Student: The target is a response regulator transcription factor from Alphaproteobacteria, or possibly one domain of it: MKILVVEDAIALQKQIQFELVREGFTVDFAANGVDGQFLGETERYDAIILDLELPAKDGISVLRHWRSKDVRTPVLTVTERTGWQDSVGALNAGGDDFLAKPFQMEELVARLHALIRRSAGLAQADIRYGNVSLNVLTGRVYRGSEPVDLTGNELKLLRAMMLRPDKVHSKSELAEQIYGYFEERDSNTVEVYVAHLRNKIDHRFIRTIRGRGYTIGSGESPEP

The starting design is a 93-residue minibinder: RRRSEEVEEEEEELEEELEDFARFMPQSMYTIFRLFFKRLKAVRDSGGGGEDDEEEVEEIYKNFQRNLADLYEFFEMFMANYEERFREVRRRQ

Predicted complex (target, then binder):
């Protein structure tokens, strides 16, 4: 999963980036509203962390711009402002959740996962399709009552498909979910990880849509 | 729990943090370059070529230089903290 961090306080920005990379996210960043606005509208992100107090272009303006351009990426706003009116202002501008400074990194990560889960139409930390369940916070996977032991790359692939169960995921999209920037690709292809998942879970759980990719659902959902 | 076991656990945690940081730094550097070239390409592809384009390109270079300096500063801060903690672990052995 890919996150954009827009924060001008460098120590905080790098601490957030470092923590998210440790959590297995791919992370882009911007230190001002102009660069943040540009990245948010020209790149695909699973979520954005946006500081409202930014130089050059403030965070509310950036958020309004994205929503005016129909950029619907989930946004967690971060602010030093303590008033409830400021929180309502951020939500009315199109923010999806907020987090007041100072905060614990664990709180940021938990809110980020909840926000991503909410954008996928899920109400709980566990996502389920058929008899398969995945906890997006812990990475625990079950088939019925039986635990399924997955490698890191297998888990990333399964998570991507279960968050959007009716989408047809292309091989290139799935590769982006598995491999971050600057990570060495192993000799395995997406097809090999799909085969591993089929063997560990169920041969019918993942369907191949010839010429398009893979899905666990009907394949009828419009692409986002 | 024996003292040597606590020191070994702390040493393993410190080594893991360094490995995570070693993974983080190249990714952060890549992001800095990627943003620079994406912004520059976007200005060139607009096709305008006016005076505003030159001002925007200057700002793109300035932000790139600032992003590099900020990353280097973060590297220095992390390594200073790591080295201090490493000495503390060794002192307990």

How does it sit?

Tutor: The structures and binding outcomes we discuss are all computed, not measured. The binder's first helix makes most of the contact. Its F21 and F24 rest on target F18, T31 and I32 on target F29, and P26, Q27 and Y30 on the loop holding target Y181 and F182. Binder R34, K38 and R39 form salt bridges with target D28, E43 and D35. From the second helix, D70, F74 and F78 meet target I10, K14 and F18.

Student: Does D20V+F74R bind more tightly than this design?

Tutor: No, predicted binding is far weaker. Binder D20 loses the charge that pairs with target R22, while F74R puts a positive charge where a ring lay against target K14. Either could hurt, but the candidate has no reliable pose to inspect.

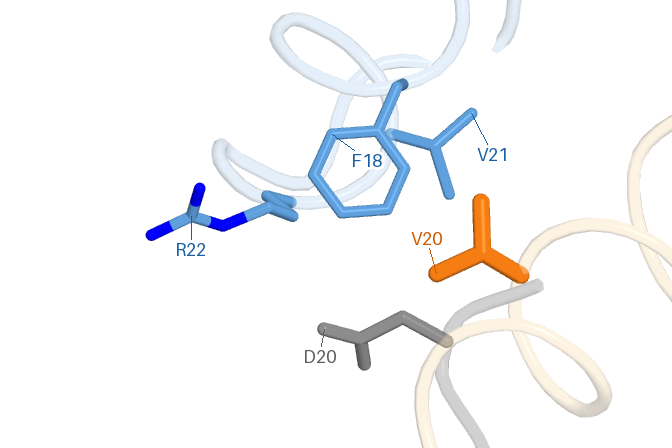
D20V near target F18, V21 and R22, with the old side chain gray, the new one orange and target residues blue. Dashes in these pictures mark polar contacts in a single prediction; only those that persist from model to model count as bonds in the text.

Student: Is F21R+R39N harmful or helpful?

Tutor: Very harmful, by prediction, and no trustworthy pose emerges. F21R brings a charge to the greasy target F18, and asparagine cannot reproduce binder R39's salt bridge with target D35. Both are plausible causes.

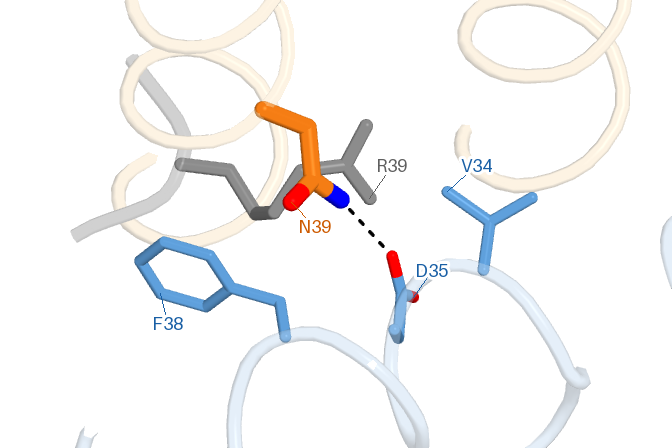
R39N beside target V34, D35 and F38.

Student: Should I prioritize making E17K+D70P+L71R?

Tutor: No, expected binding falls steeply, and the placement becomes uncertain. Binder D70 rests on target I10, while E17 and L71 only graze target F18 and K14. Proline may disrupt the second helix, and arginine may repel K14.

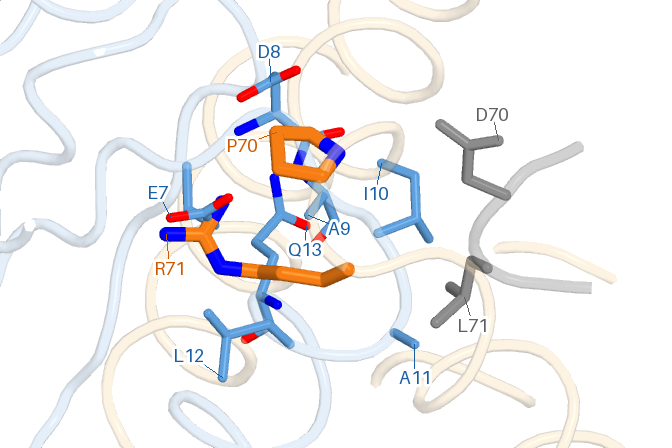
L71R and D70P, laid onto the earlier design's pose, near target E7, D8, I10 and Q13.

Student: What is the net effect of K38G+D45E?

Tutor: A predicted gain, so this becomes the working design. Binder K38 lay against target F38 and paired with target E43, whereas glycine only brushes F38. Position 45 makes no lasting contact either way, and binder N67 leaves target F29. These losses don't explain the gain, but that salt bridge appears dispensable.

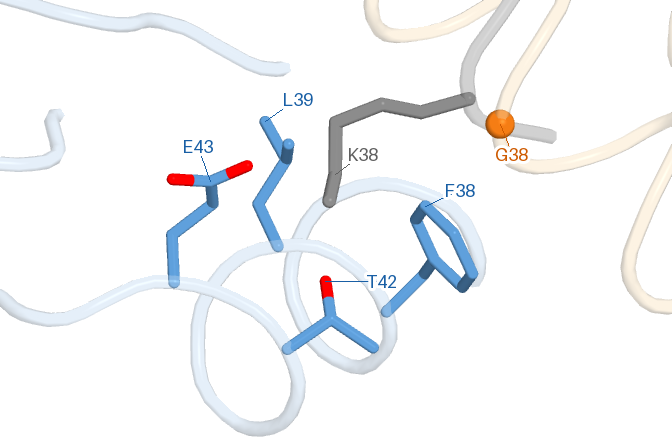
K38G beside target F38, L39, T42 and E43.

Student: Does adding E9H+P26R+Q65V tighten binding?

Tutor: Yes, in the prediction, and the working design takes all three. Binder R26 rests on target F182 as proline did, while positions 9 and 65 stay off the target. Binder R23 gains contact with target V21 and F24 with target K14, although R23 nears the like-charged target K156 and D20 loses its salt bridge with target R22. Removing proline may ease the first helix, but no mutation can be credited alone.

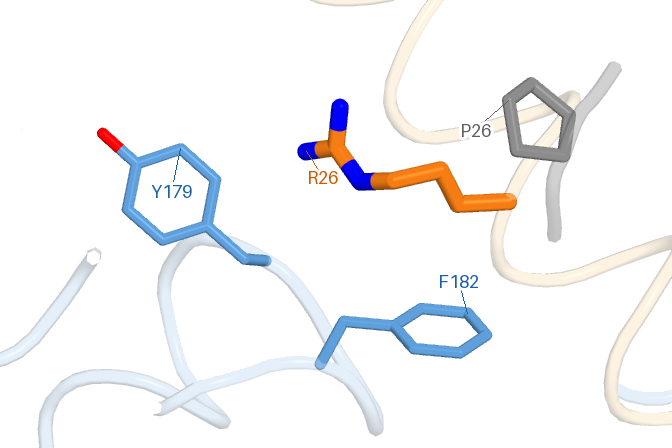
P26R near target Y179 and F182.

Student: Does F24D+S28D+R34L help or harm?

Tutor: It is predicted to harm greatly, leaving no credible pose. Binder F24 nestles among target K14, Q17, F18 and V21, a surface that a small, charged aspartate should cover poorly. The candidate also alters S28, which hydrogen-bonds to target Q17, and removes the charge R34 offers target D28 and E43.

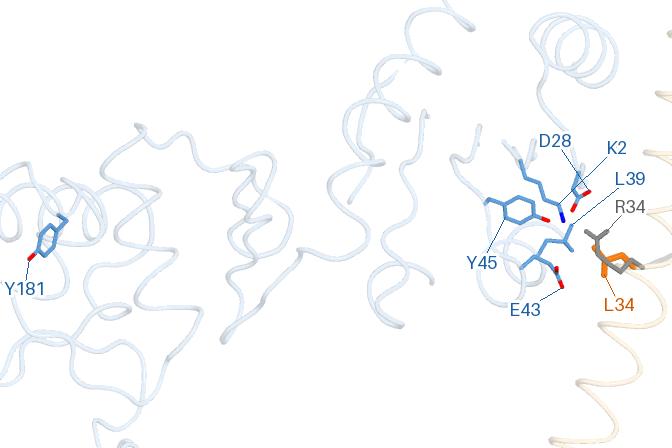
R34L among target K2, D28, L39, E43, Y45 and Y181.

Student: Does I32L+D70E+F78L deserve priority?

Tutor: No, computed binding drops sharply. Binder positions 32 and 70 still meet target F29 and I10, but L78 hardly reaches target F18. Binder F24 also loses its packing on target K14, and R34 on target E43. Even conservative swaps seem able to loosen this fit.

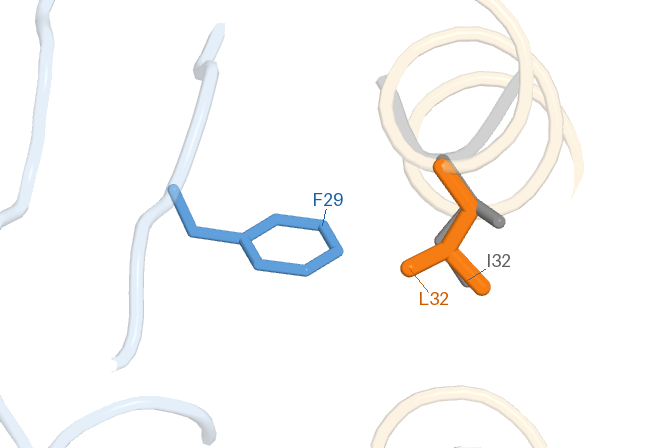
I32L against target F29.

Student: On balance, what does F21M+Y30R+R34I do?

Tutor: It has no net predicted effect, so the working design stays. Binder M21 keeps the contact with target F18, suggesting that another hydrophobic side chain can serve. I34 gives up the salt bridges with target D28 and E43, while R30 leaves target Y181 and F182 to pair with D28, near target K2. One arginine may be standing in for the other.

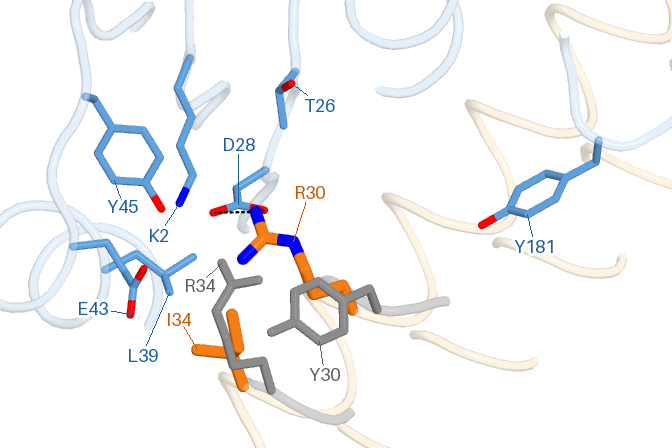
R34I and Y30R near target K2, D28, E43 and Y181.

Student: Is binding tighter with E6R+E84A?

Tutor: No, modelled binding is essentially unchanged. Neither binder position holds on to the target before or after, which probably explains the tolerance.

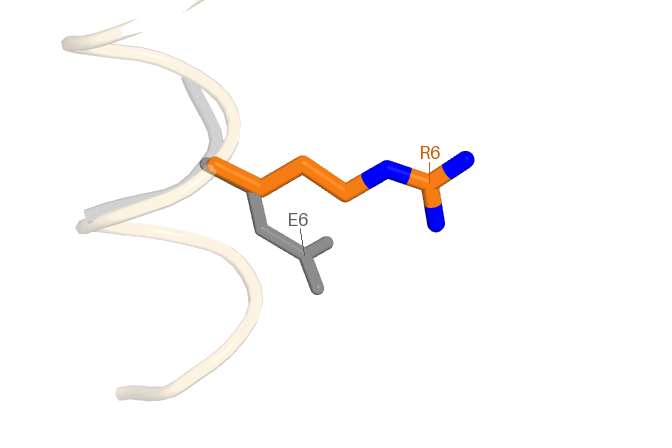
E6R, with the old binder laid onto the new pose and no target residue close enough to draw.

Student: Is E12L+R91A helpful or harmful?

Tutor: Neither, according to the prediction. Binder L12 newly reaches target H196, and E16 gains contact with target T151 and a hydrogen bond to target Y193. Position 91 stays clear. The extra contacts bring no evident benefit, so we keep the working design.

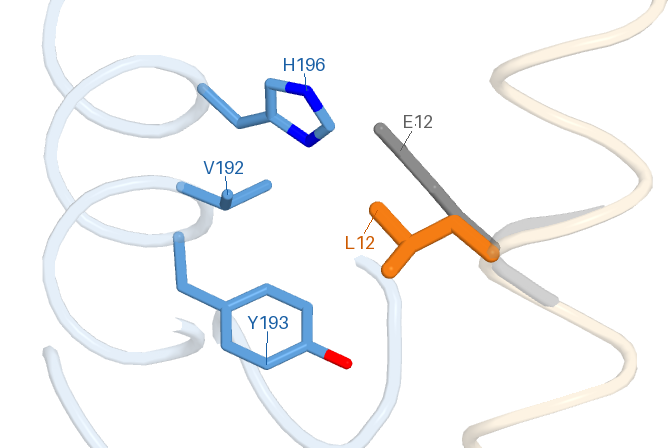
E12L near target V192, Y193 and H196, with the old binder laid onto the new pose.

Student: Should E17F+S28P+R39K be high on my list?

Tutor: No, predicted binding falls a long way. Binder K39 preserves the salt bridge with target D35, but P28 loses the hydrogen bond to target Q17. The pose shifts, and positions 17 and 21 both come off target F18. Proline may distort the main binding helix.

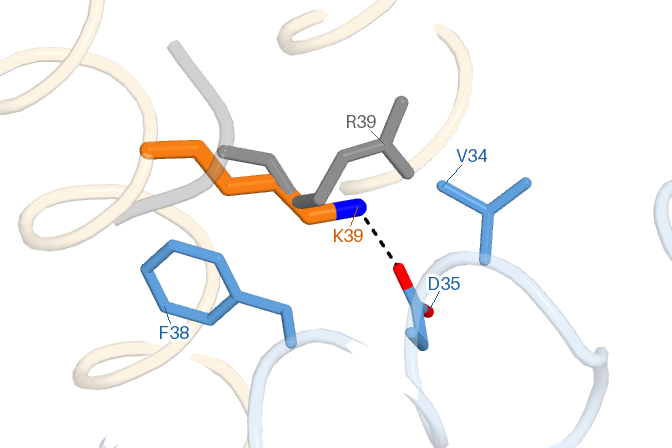
R39K beside target V34, D35 and F38.

Student: What is the overall effect of V57I+E88A?

Tutor: No net change is predicted. Both positions lie in the binder's second helix, without stable target contact in either form. Binder R23 slips off target V21, apparently at little cost.

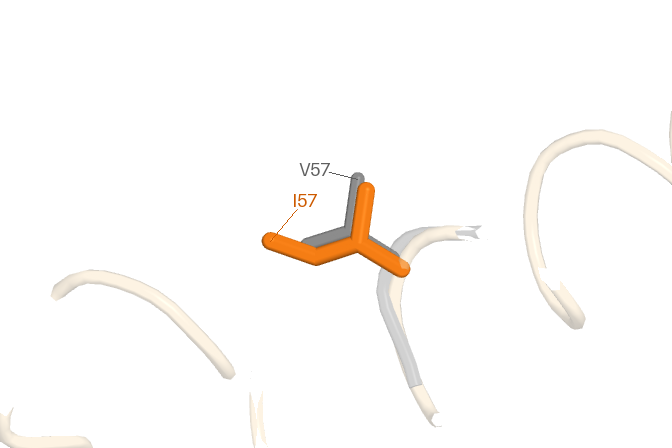
V57I, with no target residue close enough to draw.

Student: Does E19Q+S46A strengthen binding?

Tutor: No, expected binding is about the same. Binder E19 skims target N153, and glutamine skims both N153 and target E183. Position 46 remains out of contact. Neither the charge nor the hydroxyl seems to matter much.

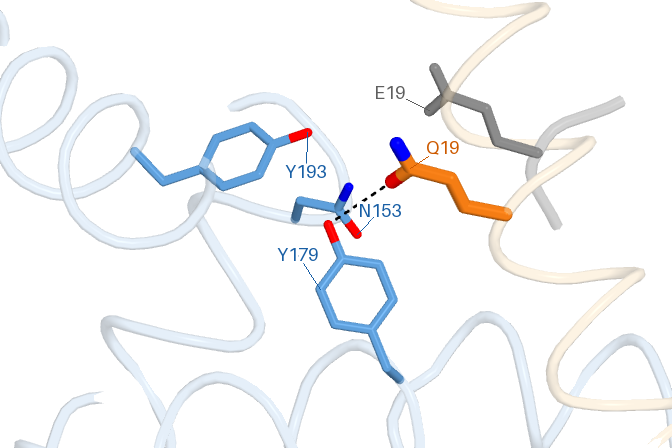
E19Q near target N153, Y179 and Y193.

Student: Would A42I+N63H harm or help?

Tutor: Harm, and heavily, the prediction says. Before and after, binder position 42 only brushes target F38, and position 63 target N32 and D35. The contacts don't account for the loss.

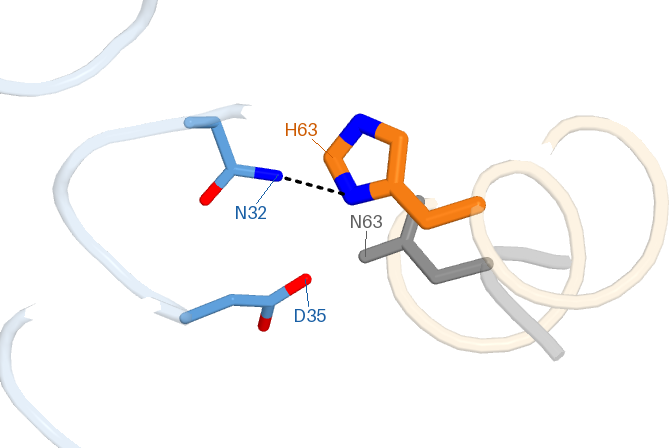
N63H beside target N32 and D35.

Student: Is R39L+D70W+L71W worth prioritizing?

Tutor: No, modelled binding is much weaker. Binder L39 keeps contact with target F38 but cannot pair with target D35. W70 spreads from target I10 onto Q13 and F29, while W71 loses the light touch on target K14. The pose shifts and binder F21 leaves target F18, so the added bulk may displace useful packing.

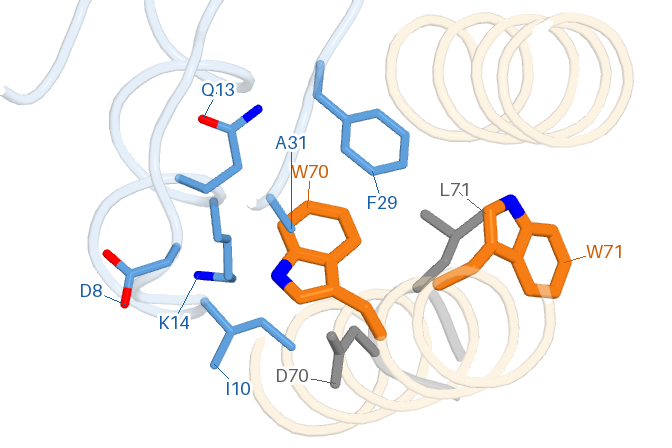
D70W and L71W near target I10, Q13, K14 and F29.

Student: Where does N63R+F78V leave binding?

Tutor: At a predicted net loss. Binder R63 stays marginal beside target N32 and D35, also grazing target A31, while V78 loses target F18 altogether. As with leucine earlier, a smaller side chain at 78 seems to leave that ring less well covered.

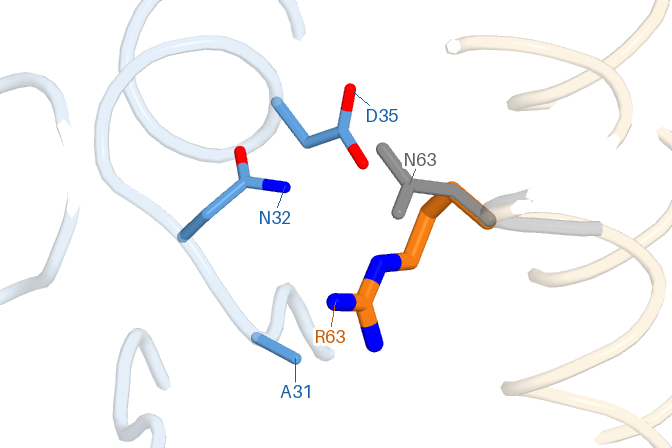
N63R near target A31, N32 and D35.

Student: Does F24Y+G38N+A42F bind more tightly than the working design?

Tutor: No, it is predicted to bind far more weakly, although binder N38 and F42 now lie against target F38. Y24 keeps target Q17, F18 and V21 but loses K14, and binder S28 loses its hydrogen bond to Q17. The added hydroxyl may fit poorly, or bulk near F38 may unsettle the helix.

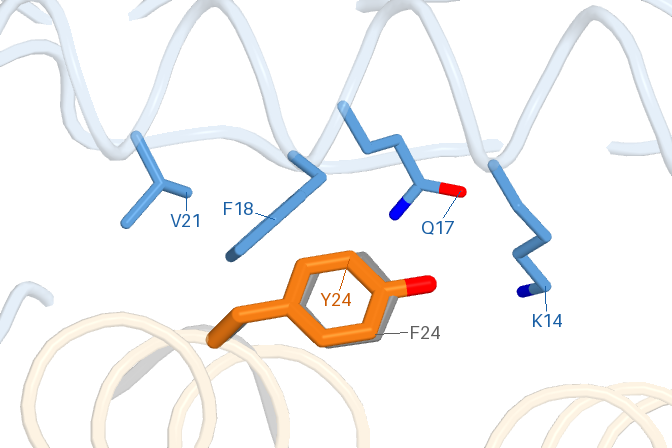
F24Y among target K14, Q17, F18 and V21.

Student: Which design comes out best?

Tutor: The one carrying K38G+D45E and E9H+P26R+Q65V, with a confidently modelled interface and far better predicted binding than the start: RRRSEEVEHEEEELEEELEDFARFMRQSMYTIFRLFFGRLKAVRESGGGGEDDEEEVEEIYKNFVRNLADLYEFFEMFMANYEERFREVRRRQ

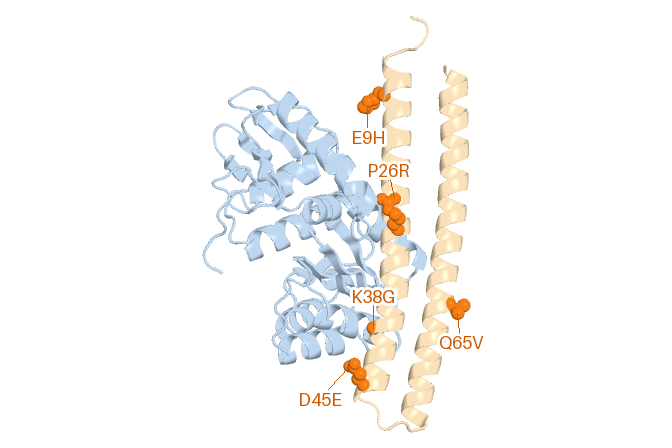
The final complex, with the target pale blue, the binder pale orange and side chains that differ from the start as orange spheres.

Student: So what does this target want from a binder?

Tutor: The predictions favor hydrophobic cover around target F18: phenylalanine at binder 24 and 78, and phenylalanine or perhaps methionine at 21. They favor keeping binder T31 and I32 on target F29, L35 on target F38 and L39, and D70 and F74 on target I10 and K14.

Among polar contacts, the favored arrangement has binder S28 bonded to target Q17, R39 paired with target D35, and an arginine at 34, or possibly 30, facing target D28. The best design also has arginine at 26 against target F182, and small residues at 38 and 42.

The predictions disfavor new helical prolines, charges at 21 or 24, a smaller side chain at 78 and extra bulk at 42, 63, 70 or 71, while positions away from the interface are generally tolerant. Because every candidate combines mutations, these single-position preferences remain inferences.